Recognition of a GreA/GreB family elongation factor by an antibody Fv

The target is a GreA/GreB family elongation factor from Pseudomonadota: METVAHEIYVSGLDLARLQQLIVNARRDSDMDADYLDRLEAKLERAERVETRAVPPDIVTMNSKVELRDEEVGSVHAYTLVFPENADPANDRISVLAPLGAALLGARVHERIVWRVPTGEKQMRVEKILYQPEAAGDYHL

The starting Fv, numbered sequentially along each chain: VH: QVQLQESGPGLVEPSGTLSLTCAVSGGSINRLYNYTWVRQTPGTGLEWIGEIKNLGSTNYNPSLKSRVTISVDKSKNQFSLKLSSVIAADTAAYYCARARTDDGGYRYWGQGTLVTVSS VL: DIQMTQSPSSLSASVGDRVSITCRASQNSYLNINWYQQKPGKAPKLLINALAPFRSGVPSRVSGSGSGTDFTLTISSLQSEDFATYYCQQYKKSPGTFGQGTKVEIK

Modelled complex:
Amino acid sequence: METVAHEIYVSGLDLARLQQLIVNARRDSDMDADYLDRLEAKLERAERVETRAVPPDIVTMNSKVELRDEEVGSVHAYTLVFPENADPANDRISVLAPLGAALLGARVHERIVWRVPTGEKQMRVEKILYQPEAAGDYHL
Amino acid sequence: QVQLQESGPGLVEPSGTLSLTCAVSGGSINRLYNYTWVRQTPGTGLEWIGEIKNLGSTNYNPSLKSRVTISVDKSKNQFSLKLSSVIAADTAAYYCARARTDDGGYRYWGQGTLVTVSS
Amino acid sequence: DIQMTQSPSSLSASVGDRVSITCRASQNSYLNINWYQQKPGKAPKLLINALAPFRSGVPSRVSGSGSGTDFTLTISSLQSEDFATYYCQQYKKSPGTFGQGTKVEIK
Repeated sequence: METVAHEIYVSGLDLARLQQLIVNARRDSDMDADYLDRLEAKLERAERVETRAVPPDIVTMNSKVELRDEEVGSVHAYTLVFPENADPANDRISVLAPLGAALLGARVHERIVWRVPTGEKQMRVEKILYQPEAAGDYHL
Repeated sequence: QVQLQESGPGLVEPSGTLSLTCAVSGGSINRLYNYTWVRQTPGTGLEWIGEIKNLGSTNYNPSLKSRVTISVDKSKNQFSLKLSSVIAADTAAYYCARARTDDGGYRYWGQGTLVTVSS
Repeated sequence: DIQMTQSPSSLSASVGDRVSITCRASQNSYLNINWYQQKPGKAPKLLINALAPFRSGVPSRVSGSGSGTDFTLTISSLQSEDFATYYCQQYKKSPGTFGQGTKVEIK
């Protein structure tokens, strides 16, 4: 019944960019330091893999995913992006947002849980519509 | 800390142009933020006017689009609102505000400035 | 435009009360909702944004819930500083429309 023991896989490219992103974000006085610590800890647990070896069923940077809201049953698509490409109105969610951080490394069918200031929310990864690595877009 | 401050004439004649400037201090205008104008009246409440992002990409409320220009002067660290052909219904408190591009919430606001359209 | 309808328009409450304010969007707004607090003579203050990176300054007694078209702001134990007007705003679709506001007054 273990649902959390799977490893998070991150490409070397994504890991390097995410580590630098966290360094830069710590300089922003508006960012929650405890939250950044948790995101950094998630990356420290990640298994680094070659970009071409990333499993096609995990969420990576620039992946487009369908999420099911388990409370209402609706399905919505989001793209996981770096902050400079964020556009929440067009469903481009920053990896620094709680939903984005929860998506990173999630597998298809995994239930993701993320914390908002006032509680927890959860959604299920329904499917991955686009993963750069699976599409051969290794520069993304 | 970042502060926003509106400035401009408090009285504008009908059919004239409302022109406001928002000065940003304690931080630089840059691509990480969306810069926005919002106005407020007792009758219409809060109304989003428009925004400028990426130092040049504008998006305006369709109800005002033909009359609105929002611009950035990065050398002065300011952004501006122009509303042409004003009418009495444009009398409002005008706020400038800033959001990070990655969250869409306006965390920093100016204090607001009342602009009255009257002869 | 997505219309935002708040309910109630006003309410009277005492310190310590639990209050809830609802906001209904005319179109699916997913999680793209802000809640603001505004006191007389002051600019709005952002309280809730479900998609934002964590930031400090939101009291634990203030919570937001809902997705899609129905959203709720709850204050679990009202304090004297919570007497204000509250606005929801959607930012799913331009223009980012606000609700008409809910005035929370001392009973």

All structures and binding outcomes here are computed predictions, not measurements.

The first round combines H:T101V in the heavy chain with L:Y30F and L:K92V in the light chain, a change predicted to be neutral for binding. L:F30 rests on target H76 as the tyrosine did (target residues carry no prefix). L:V92 gives up a salt bridge to D91 and a hydrogen bond to the A89 backbone, while H:101 stays peripheral. The contacts do not explain why these losses are tolerated. The starting design remains the baseline.

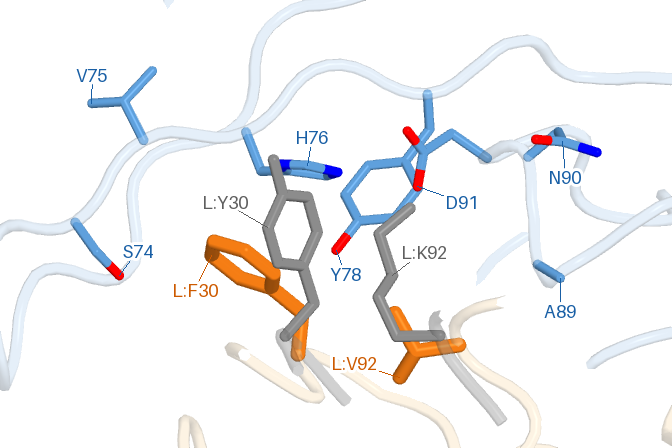
L:Y30F and L:K92V near H76, A89 and D91, with old side chains gray, new ones orange and target residues blue. Dashes in these pictures mark polar contacts in a single prediction; only those that persist from model to model count as bonds in the text.

L:Y30F with L:K92N likely makes a poorer binder than the baseline. No reliable pose emerges, so the fate of the H76, A89 and D91 contacts is unknown. Neither replacement is kept.

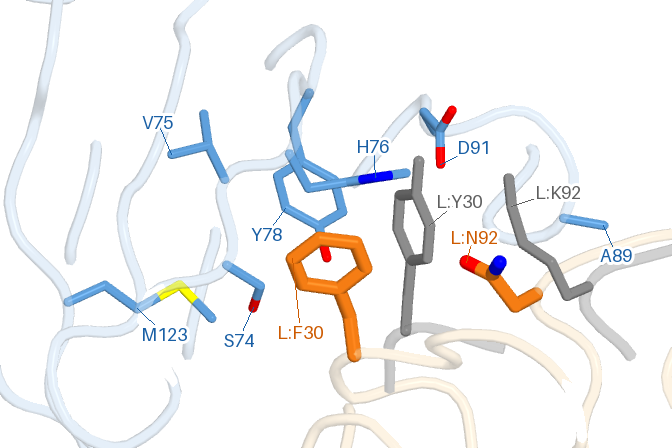
L:Y30F and L:K92N near H76, Y78 and D91.

Pairing L:N32H with L:A52K strongly disfavors predicted binding. In the baseline, L:N32 hydrogen-bonds to the P88 backbone and L:A52 grazes P98. Larger side chains may not fit, but the variant cannot be placed with confidence, and it is dropped.

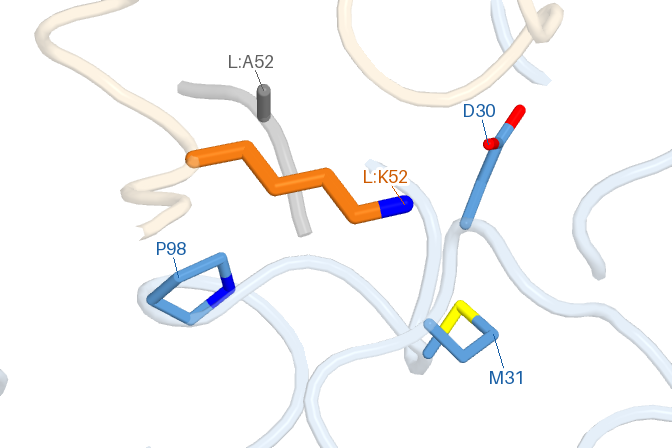
L:A52K near D30, M31 and P98.

In silico, L:Y30F, L:F54W and L:S94Y together should raise affinity greatly. L:F30 moves from H76 to the hydrophobic side chains of Y78 and M123. Where serine had no stable partner, L:Y94 reaches far enough to hydrogen-bond to D87 and lie against A89. L:W54, however, loses the phenylalanine's close fit against D32, R115, V116 and P117. The new tyrosine is a plausible source of the gain, though it is not tested alone. All three replacements enter the baseline.

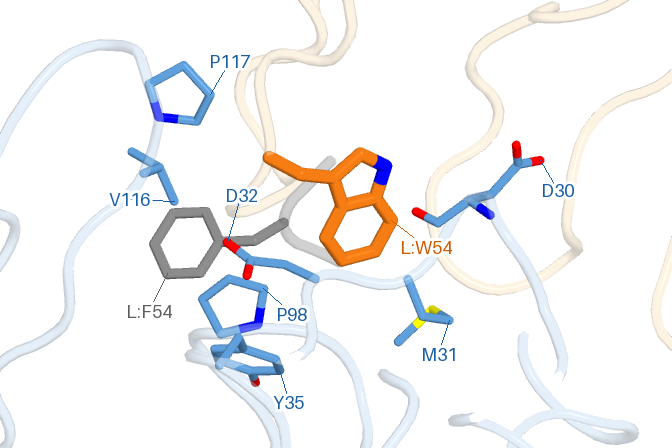
L:F54W near D32, V116 and P117.

With H:L32K, H:D102H and L:P53I, predicted affinity falls. H:K32 abandons the leucine's packing against P83 and E84, and H:H102 touches S94 and L96 but lacks the aspartate's hydrogen bond to S94. L:I53 adds D32 to the proline's contacts with Y35 and P98. The heavy-chain losses may outweigh the additions, and the baseline stands.

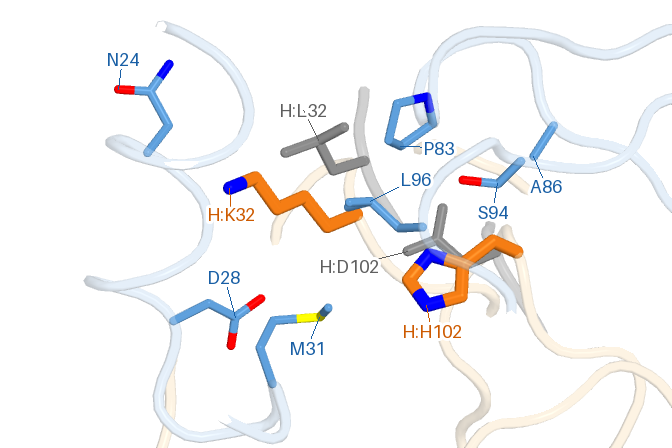
H:D102H and H:L32K near D28, P83, S94 and L96.

If H:R98Y and L:K92H are introduced, the expected result is weaker binding. H:98 loses a glancing contact with D30, and L:92 exchanges its salt bridge to D91 for packing against H76. Removing positive charge near these aspartates is a plausible cost. The pair is set aside.

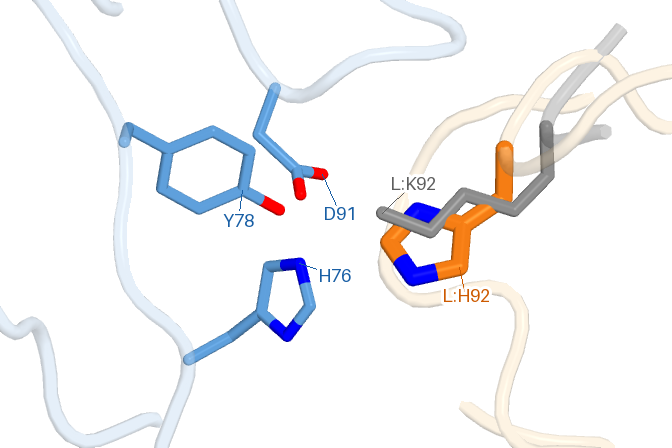
L:K92H near H76, Y78 and D91.

The combined H:L32I, L:K92G and L:Y94F change badly hurts predicted binding. H:I32 leaves P83 and E84, glycine cannot pair with D91, and L:F94 lacks the hydroxyl that can bond to D87. H:T101 also loses a hydrogen bond to the P83 backbone. The hold on this target loop seems to loosen throughout, and nothing is carried forward.

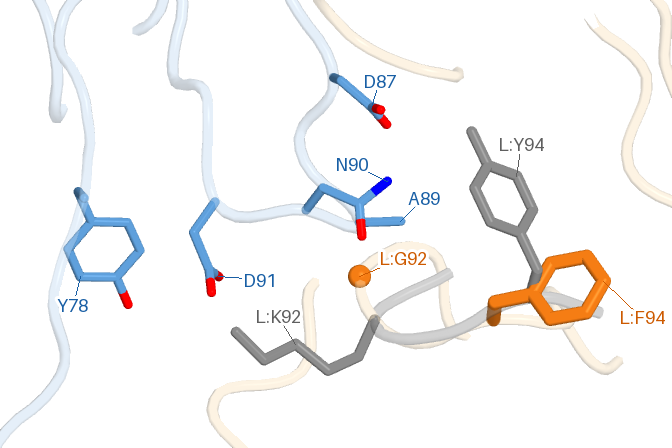
L:K92G and L:Y94F near D87, A89 and D91.

L:K92Y with L:Y94D is predicted to give a far poorer binder than the baseline. The replacements remove the partners of D91 and D87 and bring a negative charge toward that acidic loop. Repulsion is a reasonable inference, although there is no dependable structure to check it against. The baseline is unchanged.

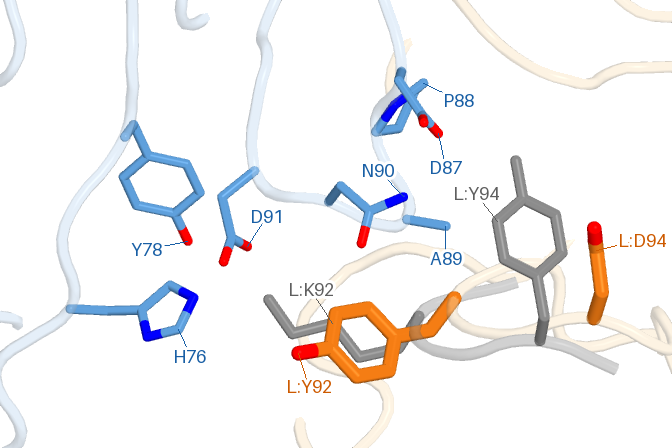
L:K92Y and L:Y94D near D87, A89 and D91.

Introducing H:R31Q and L:A52G disfavors modelled binding. Both positions have only light contacts to lose, H:31 with E84 and L:52 with V116 and P117. The cost may be indirect, since H:L32 also releases E84 and the salt bridge from H:R100 to D28 disappears. Both replacements are discarded.

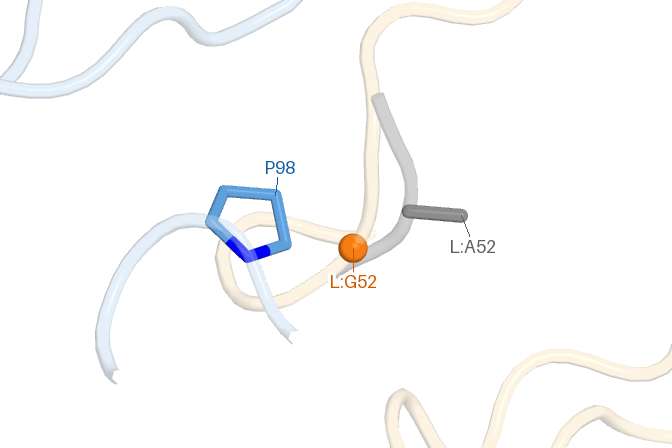
L:A52G beside P98.

By computation, H:Y106I with L:N32G should raise affinity. H:106 has no stable target contact before or after, and L:32 merely stops brushing P88, so local contacts do not explain the gain. The Fv shifts, however: H:R31 now meets L21, hydrogen-bonds to N24 and forms a salt bridge with E84, while salt bridges from H:K53 to D87 and H:R100 to D28 are lost. This new seating may be the benefit. The variant becomes the baseline.

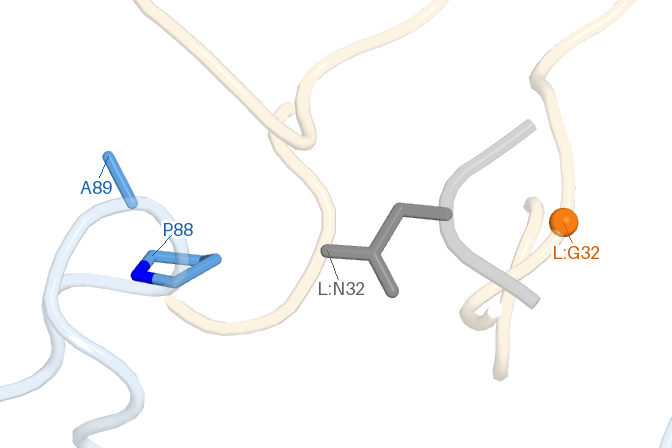
L:N32G near P88 and A89.

With H:L32F and L:L51N, computed affinity rises. The leucine at H:32 touches A25, D28 and P83, and the phenylalanine extends this to L21, N24, S29 and L96. Its broad ring appears to fill the space between a target helix and neighboring loops. Nearby, H:N30 and H:Y33 gain hydrogen bonds to the backbones of D28 and D30, respectively, while H:R31 releases L21 and N24. L:51 only skims the surface around P98 in either form, suggesting, without proving, that the ring matters more. Both replacements join the baseline.

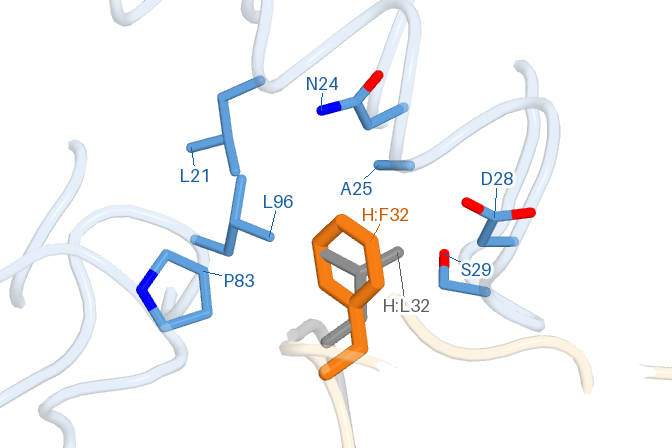
H:L32F among L21, N24, A25, P83 and L96.

If H:F32L and H:Y108H are introduced, the prediction is impaired binding. H:L32 retreats to A25, D28 and P83, the pose shifts, and the backbone bonds made by H:N30 and H:Y33 vanish. H:H108 hydrogen-bonds to D30 where tyrosine packed against it, which apparently does not compensate. The baseline is retained.

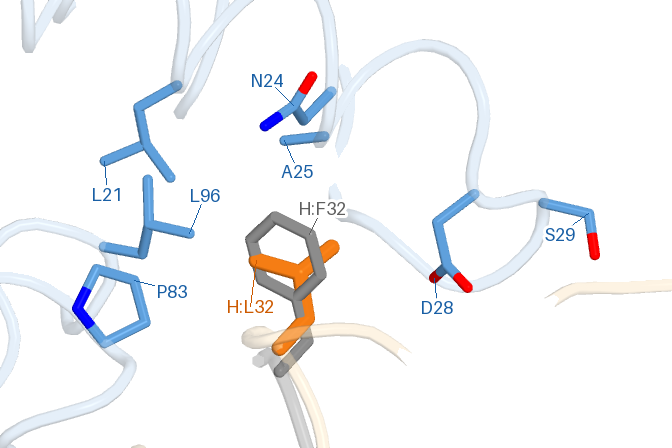
H:F32L among L21, A25, D28 and P83.

The H:F32L and L:Y91S change hurts predicted binding. The leucine again covers less surface, with a shifted pose and the same backbone bonds lost, and L:S91 gives up the tyrosine's contact with P88. This round and the preceding one point to the value of H:F32, though neither isolates it. The pair is not adopted.

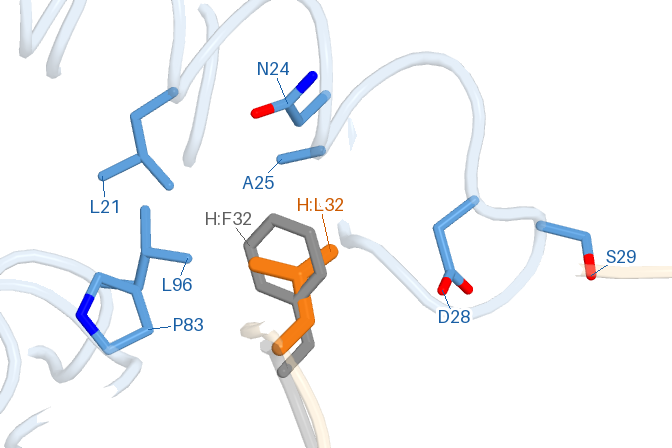
H:F32L among N24, S29, P83 and L96.

H:N30S, L:N51L and L:W54F together likely make a poorer binder than the baseline. The shorter H:S30 loses the hydrogen bond to the D28 backbone, and H:Y33 slips off S29. Both light-chain positions make faint contact at most, before and after, so the heavy-chain loss is the more visible explanation. None is kept.

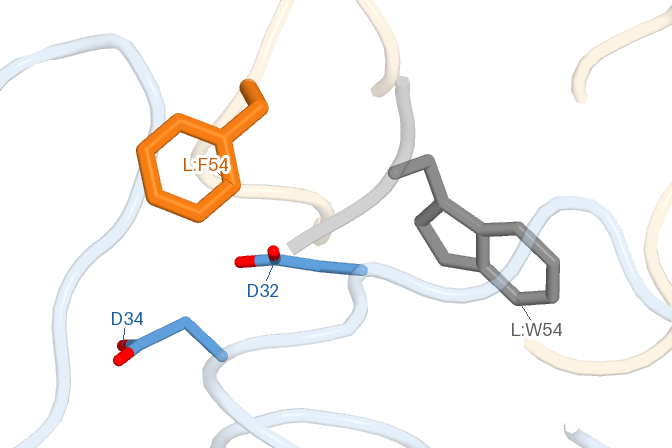
L:W54F near D32 and D34, with the old binder laid onto the new pose.

Combining H:Y33N with H:T101I strongly disfavors computed binding. H:Y33 lies against S29 and hydrogen-bonds to both the backbone and side chain of D30, whereas asparagine hardly reaches that loop. H:I101 touches P83 and A86 but has no hydroxyl to preserve the threonine's bond to the P83 backbone. Losing these polar anchors probably explains the decline, and the baseline holds.

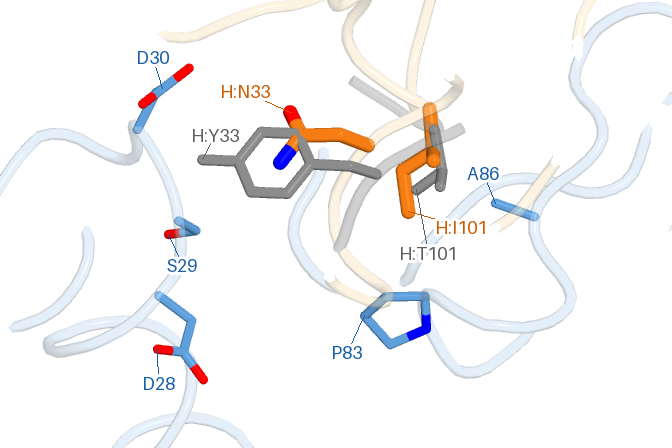
H:T101I and H:Y33N near S29, D30, P83 and A86.

In silico, H:T101V, L:N51L and L:W54F should lower affinity. Valine resembles threonine in shape but trades the P83 backbone bond for packing against P83 and A86. L:51 stays marginal and L:54 unengaged, while H:R100 loses its salt bridge to D30 and L:P53 leaves Y35 and P98. H:T101V is also part of the neutral first round, where threonine makes no such bond, so the hydroxyl may matter only once it has a partner. The light-chain pair could also contribute, and the variant is dropped.

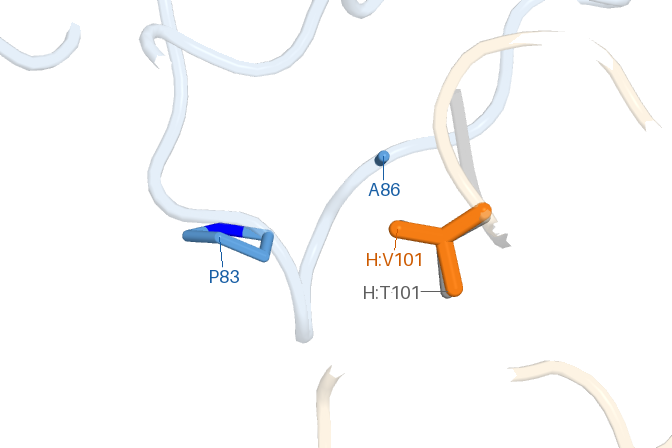
H:T101V beside P83 and A86.

The best design is thus the baseline set in round eleven, carrying H:L32F, H:Y106I, L:Y30F, L:N32G, L:L51N, L:F54W and L:S94Y. It is predicted to bind far better than the start, with a confidently modelled interface: VH: QVQLQESGPGLVEPSGTLSLTCAVSGGSINRFYNYTWVRQTPGTGLEWIGEIKNLGSTNYNPSLKSRVTISVDKSKNQFSLKLSSVIAADTAAYYCARARTDDGGIRYWGQGTLVTVSS VL: DIQMTQSPSSLSASVGDRVSITCRASQNSFLGINWYQQKPGKAPKLLINANAPWRSGVPSRVSGSGSGTDFTLTISSLQSEDFATYYCQQYKKYPGTFGQGTKVEIK

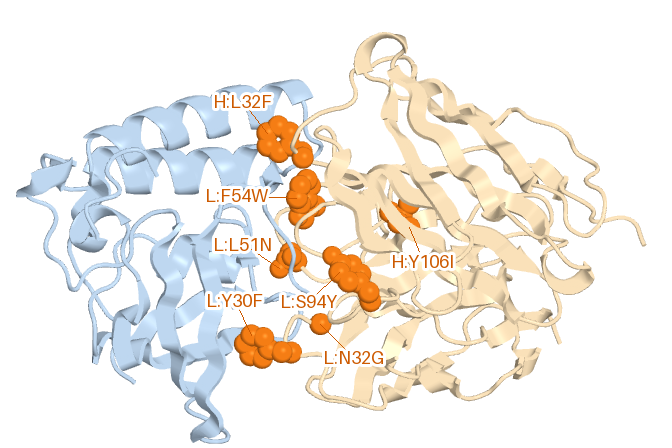
The final complex, with the target pale blue, the binder pale orange and side chains that differ from the start as orange spheres.

The predictions favor a binder that sets aromatic rings on this target's nonpolar patches and offers hydrogen bonds and positive charge to its acidic loops. The rings are H:F32 between the L21 helix, P83 and L96, L:F30 on Y78 and M123, and L:Y91 on P88. Tyrosine suits H:33 and L:94, where it both packs and bonds, to D30 and D87 respectively. The small polar H:N30 and H:T101 hold the backbone at D28 and P83. Basic side chains complete the interface, with H:R100 and H:R107 at D30, H:R31 at E84 and L:K92 at D91, although one early variant tolerates valine at L:92.

Because every round combines replacements, these preferences remain inferences. The predictions argue against shrinking the rings at H:32, H:33 and L:91, exchanging an engaged hydrogen-bonding group for hydrophobic bulk, removing positive charge near the acidic loops, or placing a carboxylate beside D87 and D91.